# Mutating a minibinder against a maturase-specific domain protein

The target is a group II intron maturase-specific domain-containing protein from Actinomycetes.

Target sequence: MSFQPAISKEALNKISREVRSWRLHQRIGSTFAQLAKAINPIVDGWMRYYGAFYRTALHPLLERINSYLMRWIRKKYRRLRTFKKALRAYQSAVRAYPAMFRHWRWTPHTWRTG

Starting binder, the first reference: MSYKDLSLEELVEASVDYAYENYNVKEPLPLRREFLKRKIRRFLEKNAGKDYSPEEVAQAVMGEFLERMLKYGFSKEFFEAEMEEEEEEEQ

Predicted structure:
Amino acid sequence: MSFQPAISKEALNKISREVRSWRLHQRIGSTFAQLAKAINPIVDGWMRYYGAFYRTALHPLLERINSYLMRWIRKKYRRLRTFKKALRAYQSAVRAYPAMFRHWRWTPHTWRTG
Amino acid sequence: MSYKDLSLEELVEASVDYAYENYNVKEPLPLRREFLKRKIRRFLEKNAGKDYSPEEVAQAVMGEFLERMLKYGFSKEFFEAEMEEEEEEEQ
């Protein structure tokens, strides 16, 4: 007998609370590389531990990280304050530096062309 | 794994290789290999005594280029002038 165990609701809630607790959008004194250094080990752990069976369940949580980073861009760089400019800059960053954030491997579809 | 047993030049080469394998070094600005090596070497010299992996070095240095793009926008002329000033022009 084999089961496809589901990621628990409590595990998803714990991940959601962890992402929120980072307050990435408020860390405008940090660079993108510094933010990535802080979260990548944690995110890599989630992707490795849950990724074999629960990649689809993780996707909305990883996309939330993208949303915080978009808010960070808009808050930190006045020339990028509009959604359209920030989105173009973020898409360029994802395309040029795909290894900067670990979660970008699994969340390219929302904010990338192609 | 600890990378402190690598010579400076070995770590520079491994870091450049990591960058070419994992980042698009042609966007937002084409980066010549020798220019990237000099930036990585400078970073490592400024941070002597710290145990960096090639991934950490590449991320830090490529992150500096990303910061310039976010702060100033893509200015191909500015980045190309900086690379030529530091030598190594490719056809």
């Amino acid at each position: 007998m084999s089961f496809q165990p589901a990621i628990s609701k409590e595990a998803l809630n714990k991940i959601s609370r962890e992402v929120r607790s980072w307050r990435l959008h408020q860390r405008i004194g940090s660079t993108f590389a510094q933010l990535a250094k802080a979260i990548n080990p944690i995110v890599d752990g989630w992707m490795r531990y849950y990724g074999a069976f629960y990649r689809t369940a993780l996707h909305p949580l990883l996309e939330r990280i993208n949303s915080y980073l978009m808010r960070w861009i808009r808050k930190k760089y006045r020339r990028l304050r509009t959604f359209k400019k920030a989105l173009r800059a973020y898409q360029s960053a994802v395309r040029a530096y795909p290894a900067m954030f670990r979660h970008w491997r699994w969340t390219p579809h929302t904010w990338r062309t192609g | 794994m600890s990378y402190k047993d690598l010579s400076l030049e070995e770590l520079v080469e491994a870091s450049v290789d990591y960058a070419y394998e994992n980042y698009n070094v042609k966007e937002p600005l084409p980066l010549r290999r020798e220019f990237l090596k000099r930036k990585i070497r400078r970073f490592l010299e400024k941070n002597a005594g710290k145990d960096y992996s090639p991934e950490e070095v590449a991320q830090a240095v490529m992150g500096e280029f990303l910061e310039r793009m976010l702060k100033y926008g893509f200015s191909k002329e500015f980045f190309e002038a900086e690379m030529e000033e530091e030598e190594e022009e490719e056809q």

All structures and binding effects described here are inferred by computation, not observed in experiments.

## The binder's first helix and adjoining loop

Q: Does isoleucine in place of the binder's Asn24 improve complementarity with the target?

A: No, predicted binding worsens. Asn24 rests against target Ala96, and their backbones share a hydrogen bond. Ile24 makes no lasting contact, and binder Gln59 stops packing against target Met100. A branched side chain may disfavor the loop shape that this backbone pairing needs.

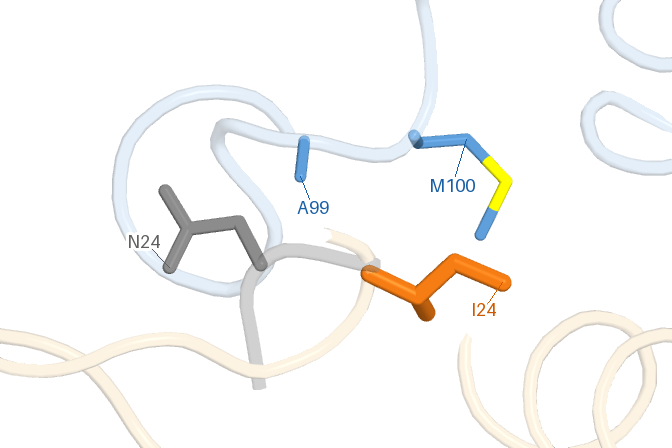
Isoleucine in place of Asn24 near target Ala99 and Met100, with the old binder overlaid on the new pose, the old side chain gray, the new one orange and target residues blue. Throughout, dashed lines are the polar contacts of just the one model drawn; the text follows the consensus of the predictions, so the two can differ.

Q: Would a variant with methionine in place of Asn22 beat the reference?

A: Probably not; it is predicted to fall far short, with no reliable bound arrangement. Asn22 only grazes target Pro98 and Ala99, so its contacts do not explain the loss.

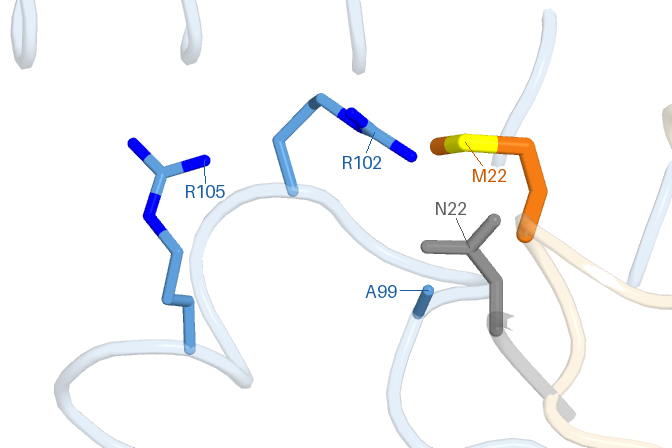
Methionine in place of Asn22, with target Ala99, Arg102 and Arg105.

Q: What is the predicted effect of phenylalanine in place of Tyr18?

A: Neutral. Neither residue keeps contact with the target, so removing the hydroxyl appears to cost little. The reference stands.

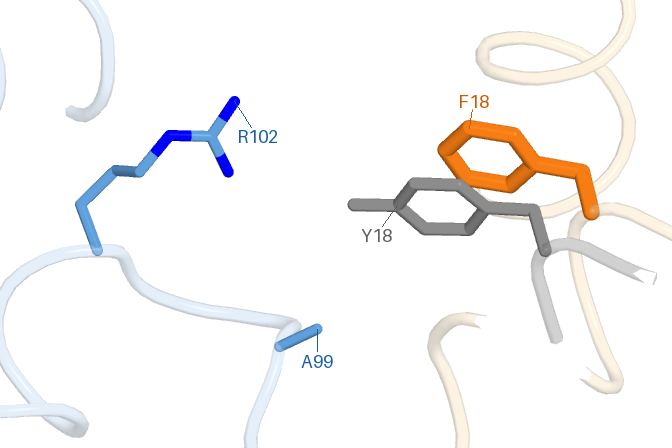
Phenylalanine in place of Tyr18, with target Ala99 and Arg102.

## The binder's third helix

Q: What would you expect from phenylalanine in place of Glu67?

A: Expect much weaker binding. Glu67 lies against target Thr31 and hydrogen-bonds to target Tyr77, whereas the variant cannot be placed with confidence. A bulky, nonpolar ring may be a poor match for these hydroxyl-bearing neighbors.

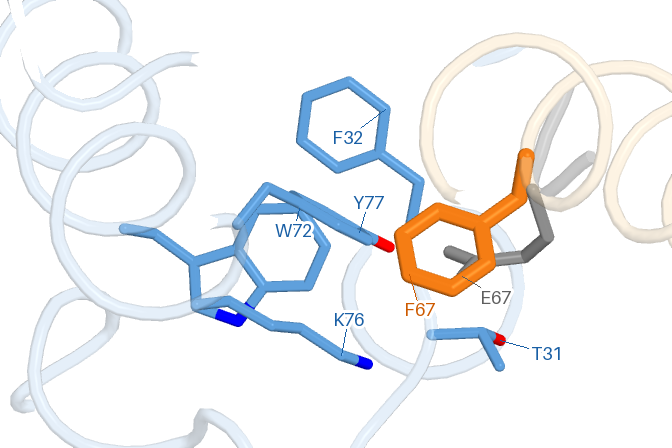
Phenylalanine in place of Glu67, overlaid on the reference pose near target Thr31, Lys76 and Tyr77.

Q: Will the target be bound less tightly with leucine in place of Glu67?

A: Yes, far less tightly, the prediction says. Again no dependable complex emerges. Leucine is smaller than phenylalanine, which suggests that the trouble is lost polarity or charge more than bulk.

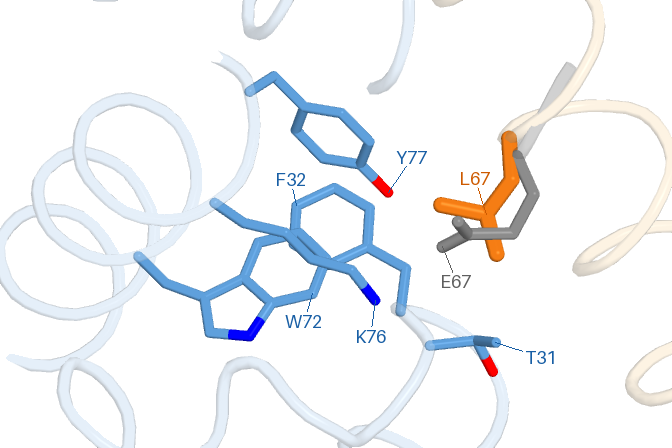
Leucine in place of Glu67, overlaid on the reference pose near target Thr31, Lys76 and Tyr77.

Q: Is it an upgrade to put leucine in place of Phe65, aspartate in place of Glu67 and glutamine in place of Met69?

A: Yes, a large predicted upgrade, and this becomes the reference. Met69 packs against target Ser92 and Ala93. Gln69 instead hydrogen-bonds to target Ser92 and Tyr97, while keeping its backbone bond to target Arg79. Its amide plausibly suits those hydroxyls better.

Leu65, like Phe65, only brushes target Tyr97. Asp67 stays against target Thr31 but gives up the bond to Tyr77, so that bond looks dispensable when the acid remains. The trial cannot credit any one mutation.

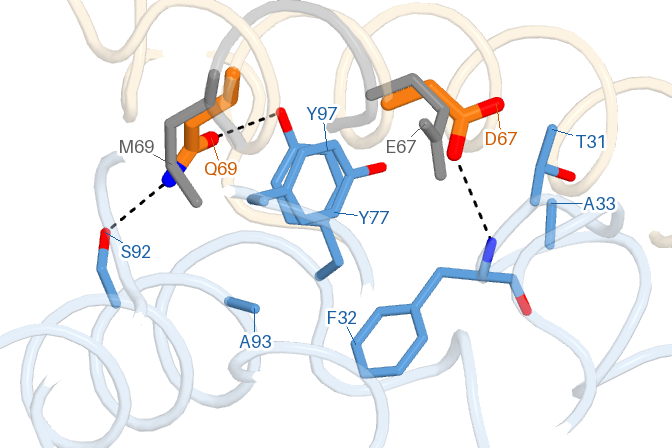
Glutamine in place of Met69 and aspartate in place of Glu67, with target Thr31, Tyr77, Ser92 and Tyr97.

## Around the rim of the interface

Q: Does valine in place of Leu44 improve complementarity?

A: No, predicted binding is about the same, and the reference stays. This position on the binder's second helix has no stable target contact with either side chain.

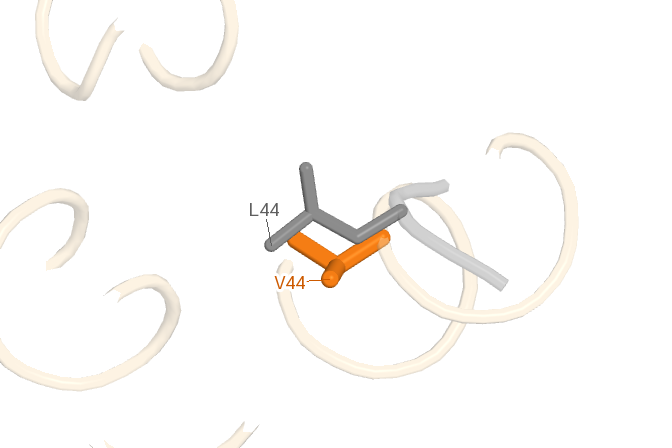
Valine in place of Leu44, with no target residue near enough to draw.

Q: Would phenylalanine in place of Asn22, arginine in place of Gln59 and glycine in place of Asp67 beat the reference?

A: Probably not; the variant is predicted to fall far short and has no trustworthy pose. In the reference, Asn22 skims target Pro98 and Ala99, Gln59 lies on target Met100, and Asp67 meets target Thr31. Glycine removes the acid and may loosen the helix, but either of the other mutations could also be responsible.

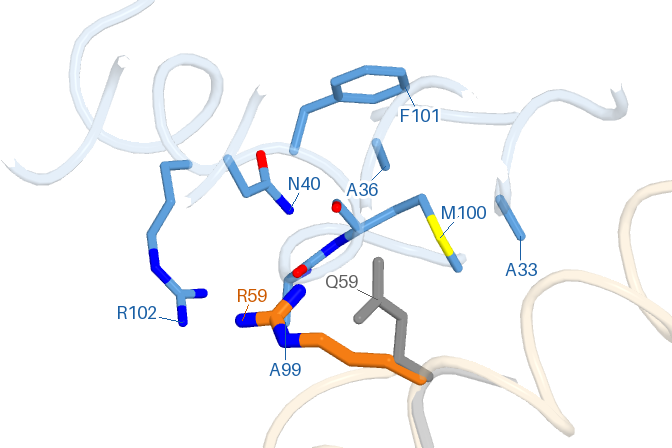
Arginine in place of Gln59, overlaid on the reference pose near target Asn40, Met100 and Arg102.

Q: What is the predicted effect of arginine in place of Tyr23?

A: Negative. The Tyr23 ring covers target Tyr97, Ala99 and Met100, while Arg23 merely grazes target Ala96 and Pro98. Binder Asn24 also loses its hydrogen bonds to target Arg95 and Ala96. Binder Leu70 and Phe74 gain packing elsewhere, evidently too little to compensate. This largely nonpolar patch seems to prefer a ring to a flexible, charged chain.

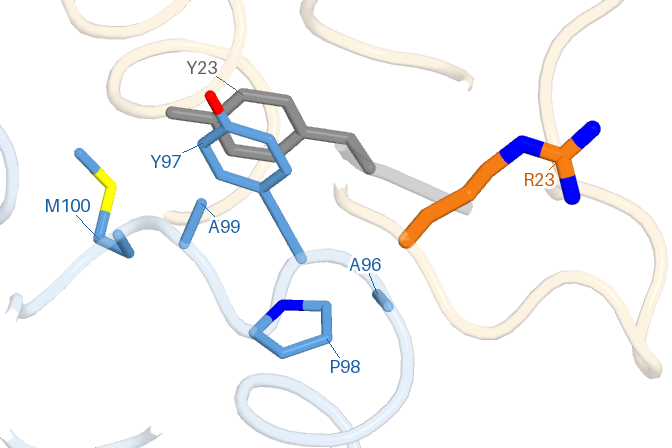
Arginine in place of Tyr23, with the target stretch from Ala96 to Met100.

Q: What would you expect from serine in place of Glu34?

A: Expect stronger binding, probably, and the variant becomes the reference. Neither side chain holds on to the target, but the nearby binder loop gains packing: Asn24 against target Pro98, Pro28 against target Arg95, and Leu29 against target Ala96. The benefit is presumably indirect, through how that loop sits.

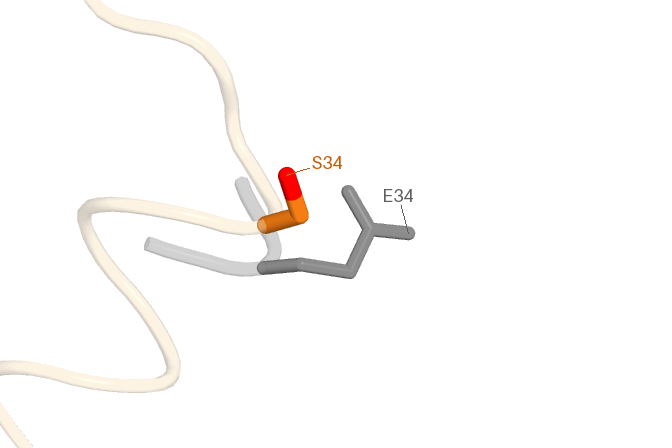
Serine in place of Glu34, with no target residue within drawing range.

Q: Will the target be bound less tightly with phenylalanine in place of Pro30?

A: No, about equally tightly in the prediction, so the mutation is not kept. Neither residue engages the target. Binder Phe74 gains packing against target Ala89 and Ser92, and Leu66 gains a backbone bond to target Tyr97, but Gln69 loses its bond to target Ser92. These shifts may cancel out.

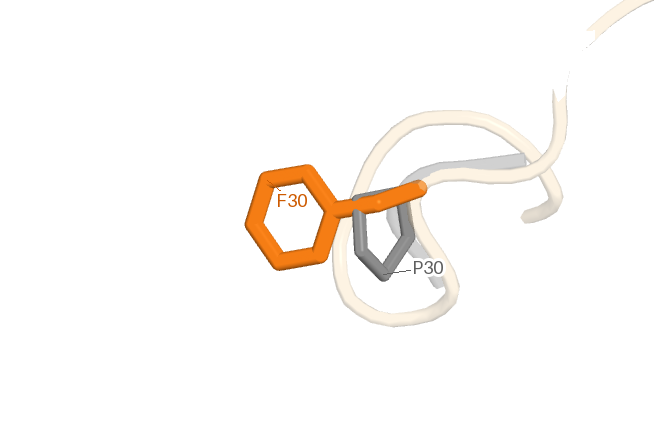
Phenylalanine in place of Pro30, with no target residue close enough to show.

Q: Is methionine in place of the binder's Phe79 an upgrade?

A: Yes, a predicted upgrade, and it is carried into the reference. Both side chains make only glancing contact with target Tyr97. However, binder Leu65 now packs against that ring, Leu70 against target Trp72, and Phe74 against target Ala89. Gln69 loses its bond to target Ser92 and its packing on Tyr97. Flexible methionine may let the surrounding nonpolar residues settle closer to the target.

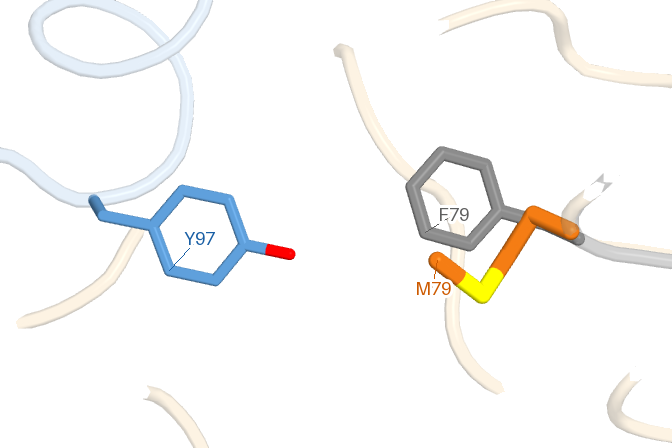
Methionine in place of Phe79, with target Tyr97.

## The nonpolar center and its flanking loops

Q: Do tryptophan in place of Met62, glutamate in place of Leu66 and tyrosine in place of Phe74 improve complementarity?

A: No, predicted binding worsens sharply, and the pose becomes uncertain. In the reference, Met62 lies on target Tyr97, Phe74 covers target Ala89, Ser92 and Ala93, and Leu66 nestles among target Phe32, Ala93, Tyr97 and Met100. Burying a charge in that last pocket is probably costly, though the two enlarged side chains could also contribute.

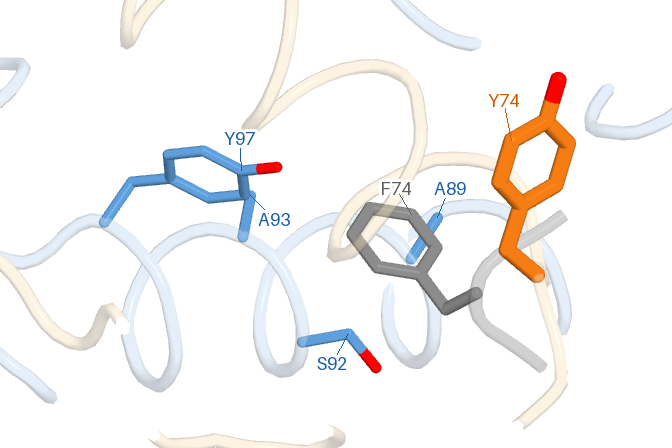
Tyrosine in place of Phe74, overlaid on the reference pose near target Ala89, Ser92 and Ala93.

Q: Would aspartate in place of Pro28, arginine in place of Gln59 and glutamine in place of Leu66 beat the reference?

A: Probably not; it is predicted to trail far behind, without a convincing complex. The mutations disturb Pro28's packing on target Arg95 and Ala96, Gln59's on target Met100, and Leu66's in the pocket. Even an uncharged polar group may be unwelcome there, but this trial does not isolate it.

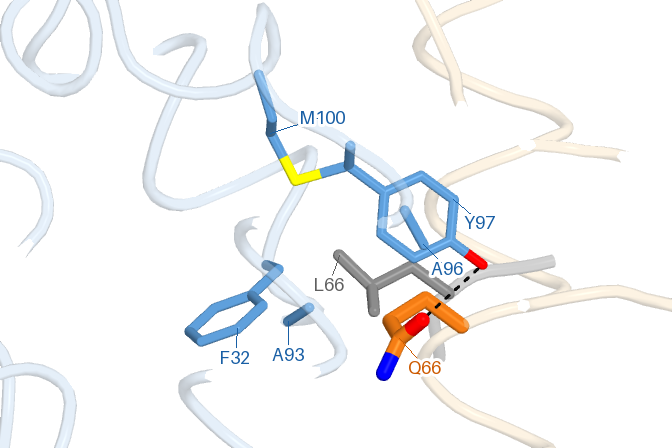
Glutamine in place of Leu66, with target Phe32, Ala93, Tyr97 and Met100.

Q: What is the predicted effect of threonine in place of Asn22, aspartate in place of Asn24 and lysine in place of Leu66?

A: Negative, and strongly so. No reliable pose remains. Asn22 has little contact to lose, but aspartate lacks the amide through which Asn24 bonds to the backbone of target Arg95. Lysine, meanwhile, brings charge to the nonpolar pocket. The blame cannot be divided among them.

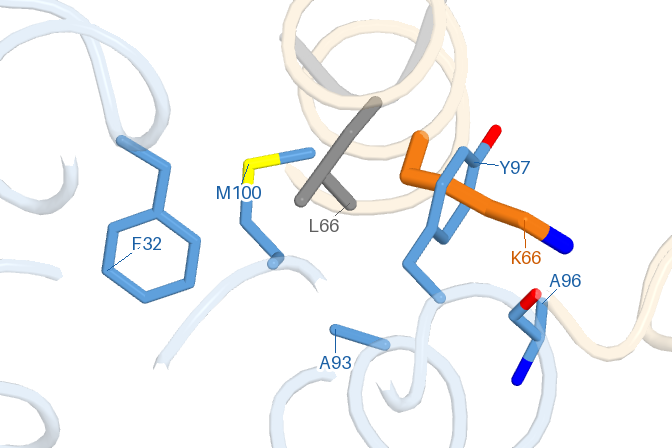
Lysine in place of Leu66, overlaid on the reference pose near target Phe32, Ala93, Tyr97 and Met100.

Q: What would you expect from glutamate in place of Tyr23, glutamate in place of Lys71 and methionine in place of Phe74?

A: Expect much weaker binding. Glu23 abandons the tyrosine's patch and just brushes target Pro98, while binder Asn24 again loses its bonds to target Arg95 and Ala96. Glu71 keeps the backbone bond to target Arg79 but loses lysine's packing on target Tyr77. Met74 leaves target Ala89, Ser92 and Ala93, only skimming Arg79. Losing both rings probably matters, although only Tyr23 has been tested alone.

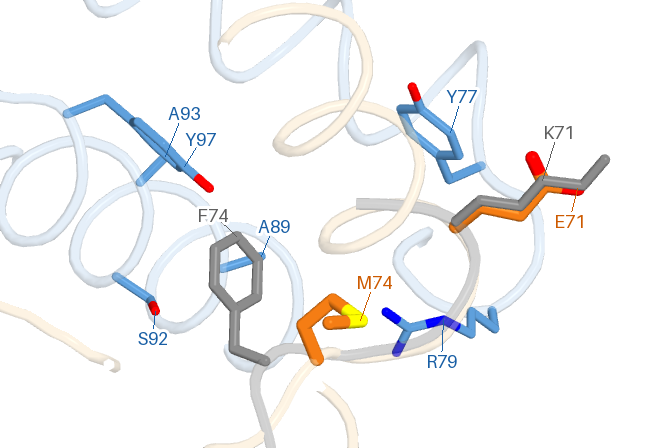
Methionine in place of Phe74 and glutamate in place of Lys71, with target Tyr77, Arg79, Ala89, Ser92 and Ala93.

Q: Will the target be bound less tightly with glutamate in place of Tyr3, aspartate in place of Pro28 and serine in place of Gln59?

A: Yes, far less tightly, by prediction. Asp28 retains proline's contacts and adds a salt bridge to target Arg95, but the shorter Ser59 hardly reaches target Met100. Binder Asn24 also slips off target Pro98, and Leu70 off target Trp72. Position 3 has no steady target contact either way. An added salt bridge thus guarantees no net gain, though the culprit is unclear.

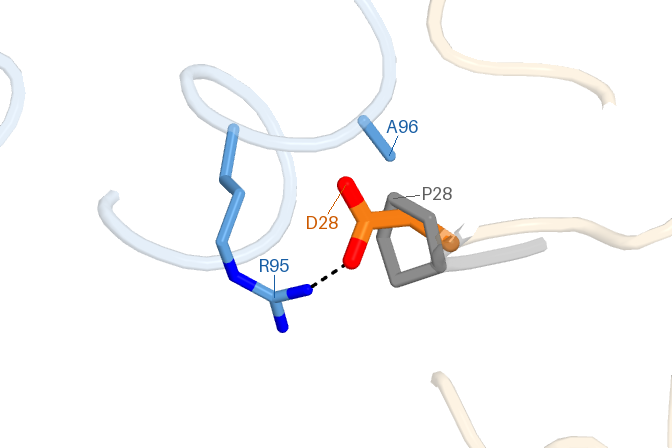
Aspartate in place of Pro28, with target Arg95 and Ala96.

Q: Is valine in place of Asn24 an upgrade?

A: No, a large predicted downgrade. Val24 loses the hydrogen bonds to target Arg95 and Ala96 and the packing on Pro98, leaving only faint contact with Ala96. Binder Pro28 and Leu29 also lose packing on this target segment, and a new salt bridge from binder Asp67 to target Lys76 does not make up for it. As with isoleucine, a branched, nonpolar side chain seems unable to seat the loop.

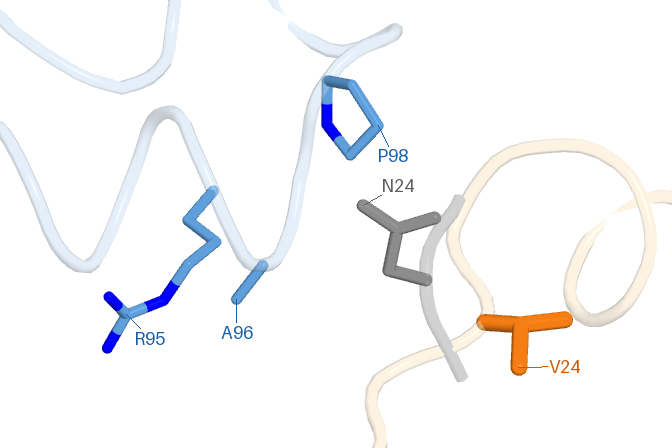
Valine in place of Asn24, with target Arg95, Ala96 and Pro98.

Q: Does phenylalanine in place of Leu66 improve complementarity?

A: No, predicted binding worsens greatly. Phe66 still touches target Phe32, Ala93 and Tyr97, but loses Met100 and the backbone bond to Tyr97. Binder Tyr23 comes away from target Ala99 and Met100, and Asn24 from target Pro98, although Asp67 gains a salt bridge to target Lys76. The pocket apparently selects for shape as well as hydrophobicity, and the larger ring may wedge the surfaces apart.

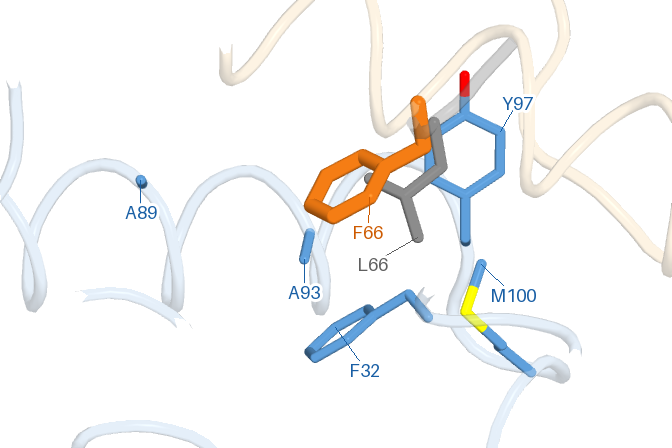
Phenylalanine in place of Leu66, with target Phe32, Ala93, Tyr97 and Met100.

## The interface as a whole

The best design carries serine in place of Glu34, leucine in place of Phe65, aspartate in place of Glu67, glutamine in place of Met69 and methionine in place of Phe79. It is predicted to bind far better than the starting binder, with a confidently modelled interface.

Final sequence: MSYKDLSLEELVEASVDYAYENYNVKEPLPLRRSFLKRKIRRFLEKNAGKDYSPEEVAQAVMGELLDRQLKYGFSKEFMEAEMEEEEEEEQ

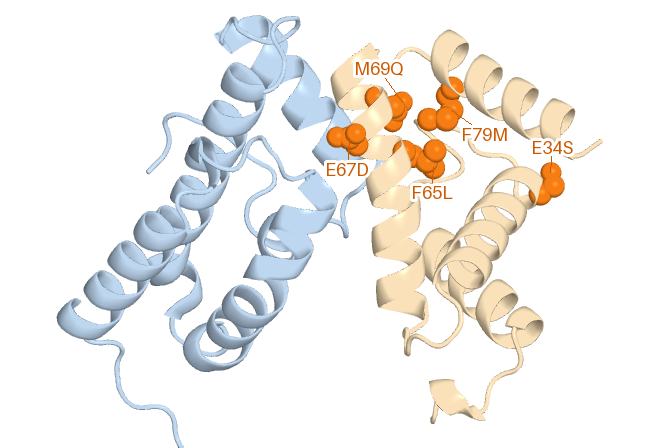
The final complex, with the target pale blue, the binder pale orange and the side chains that differ from the start as orange spheres.

The predictions favor a nonpolar center built around target Tyr97. Binder Leu66 fits the pocket formed with target Phe32, Ala93 and Met100, supported by binder Met62 and Leu65. Binder Leu70 extends the packing to target Trp72 and Tyr77, and Phe74 covers target Ala89, Ser92 and Ala93. In the binder's first contact loop, they favor an aromatic residue at 23 and asparagine at 24, which bonds to the backbone of target Arg95 and Ala96, with Pro28 and Leu29 packing alongside.

At the edges, the favored design has an acid at 67 and glutamine at 69. It keeps Gln59 against target Met100, Glu55 paired with target Arg102, and the backbone of binder residues 69 to 71 bonded to target Arg79. Serine at 34 and methionine at 79 appear to help indirectly.

The predictions argue against charge at binder position 23, branched nonpolar residues at 24, nonpolar residues at 67, methionine at 22 and a bulky ring at 66. Polar or charged residues at 66 also look unfavorable, although they appear only alongside other mutations.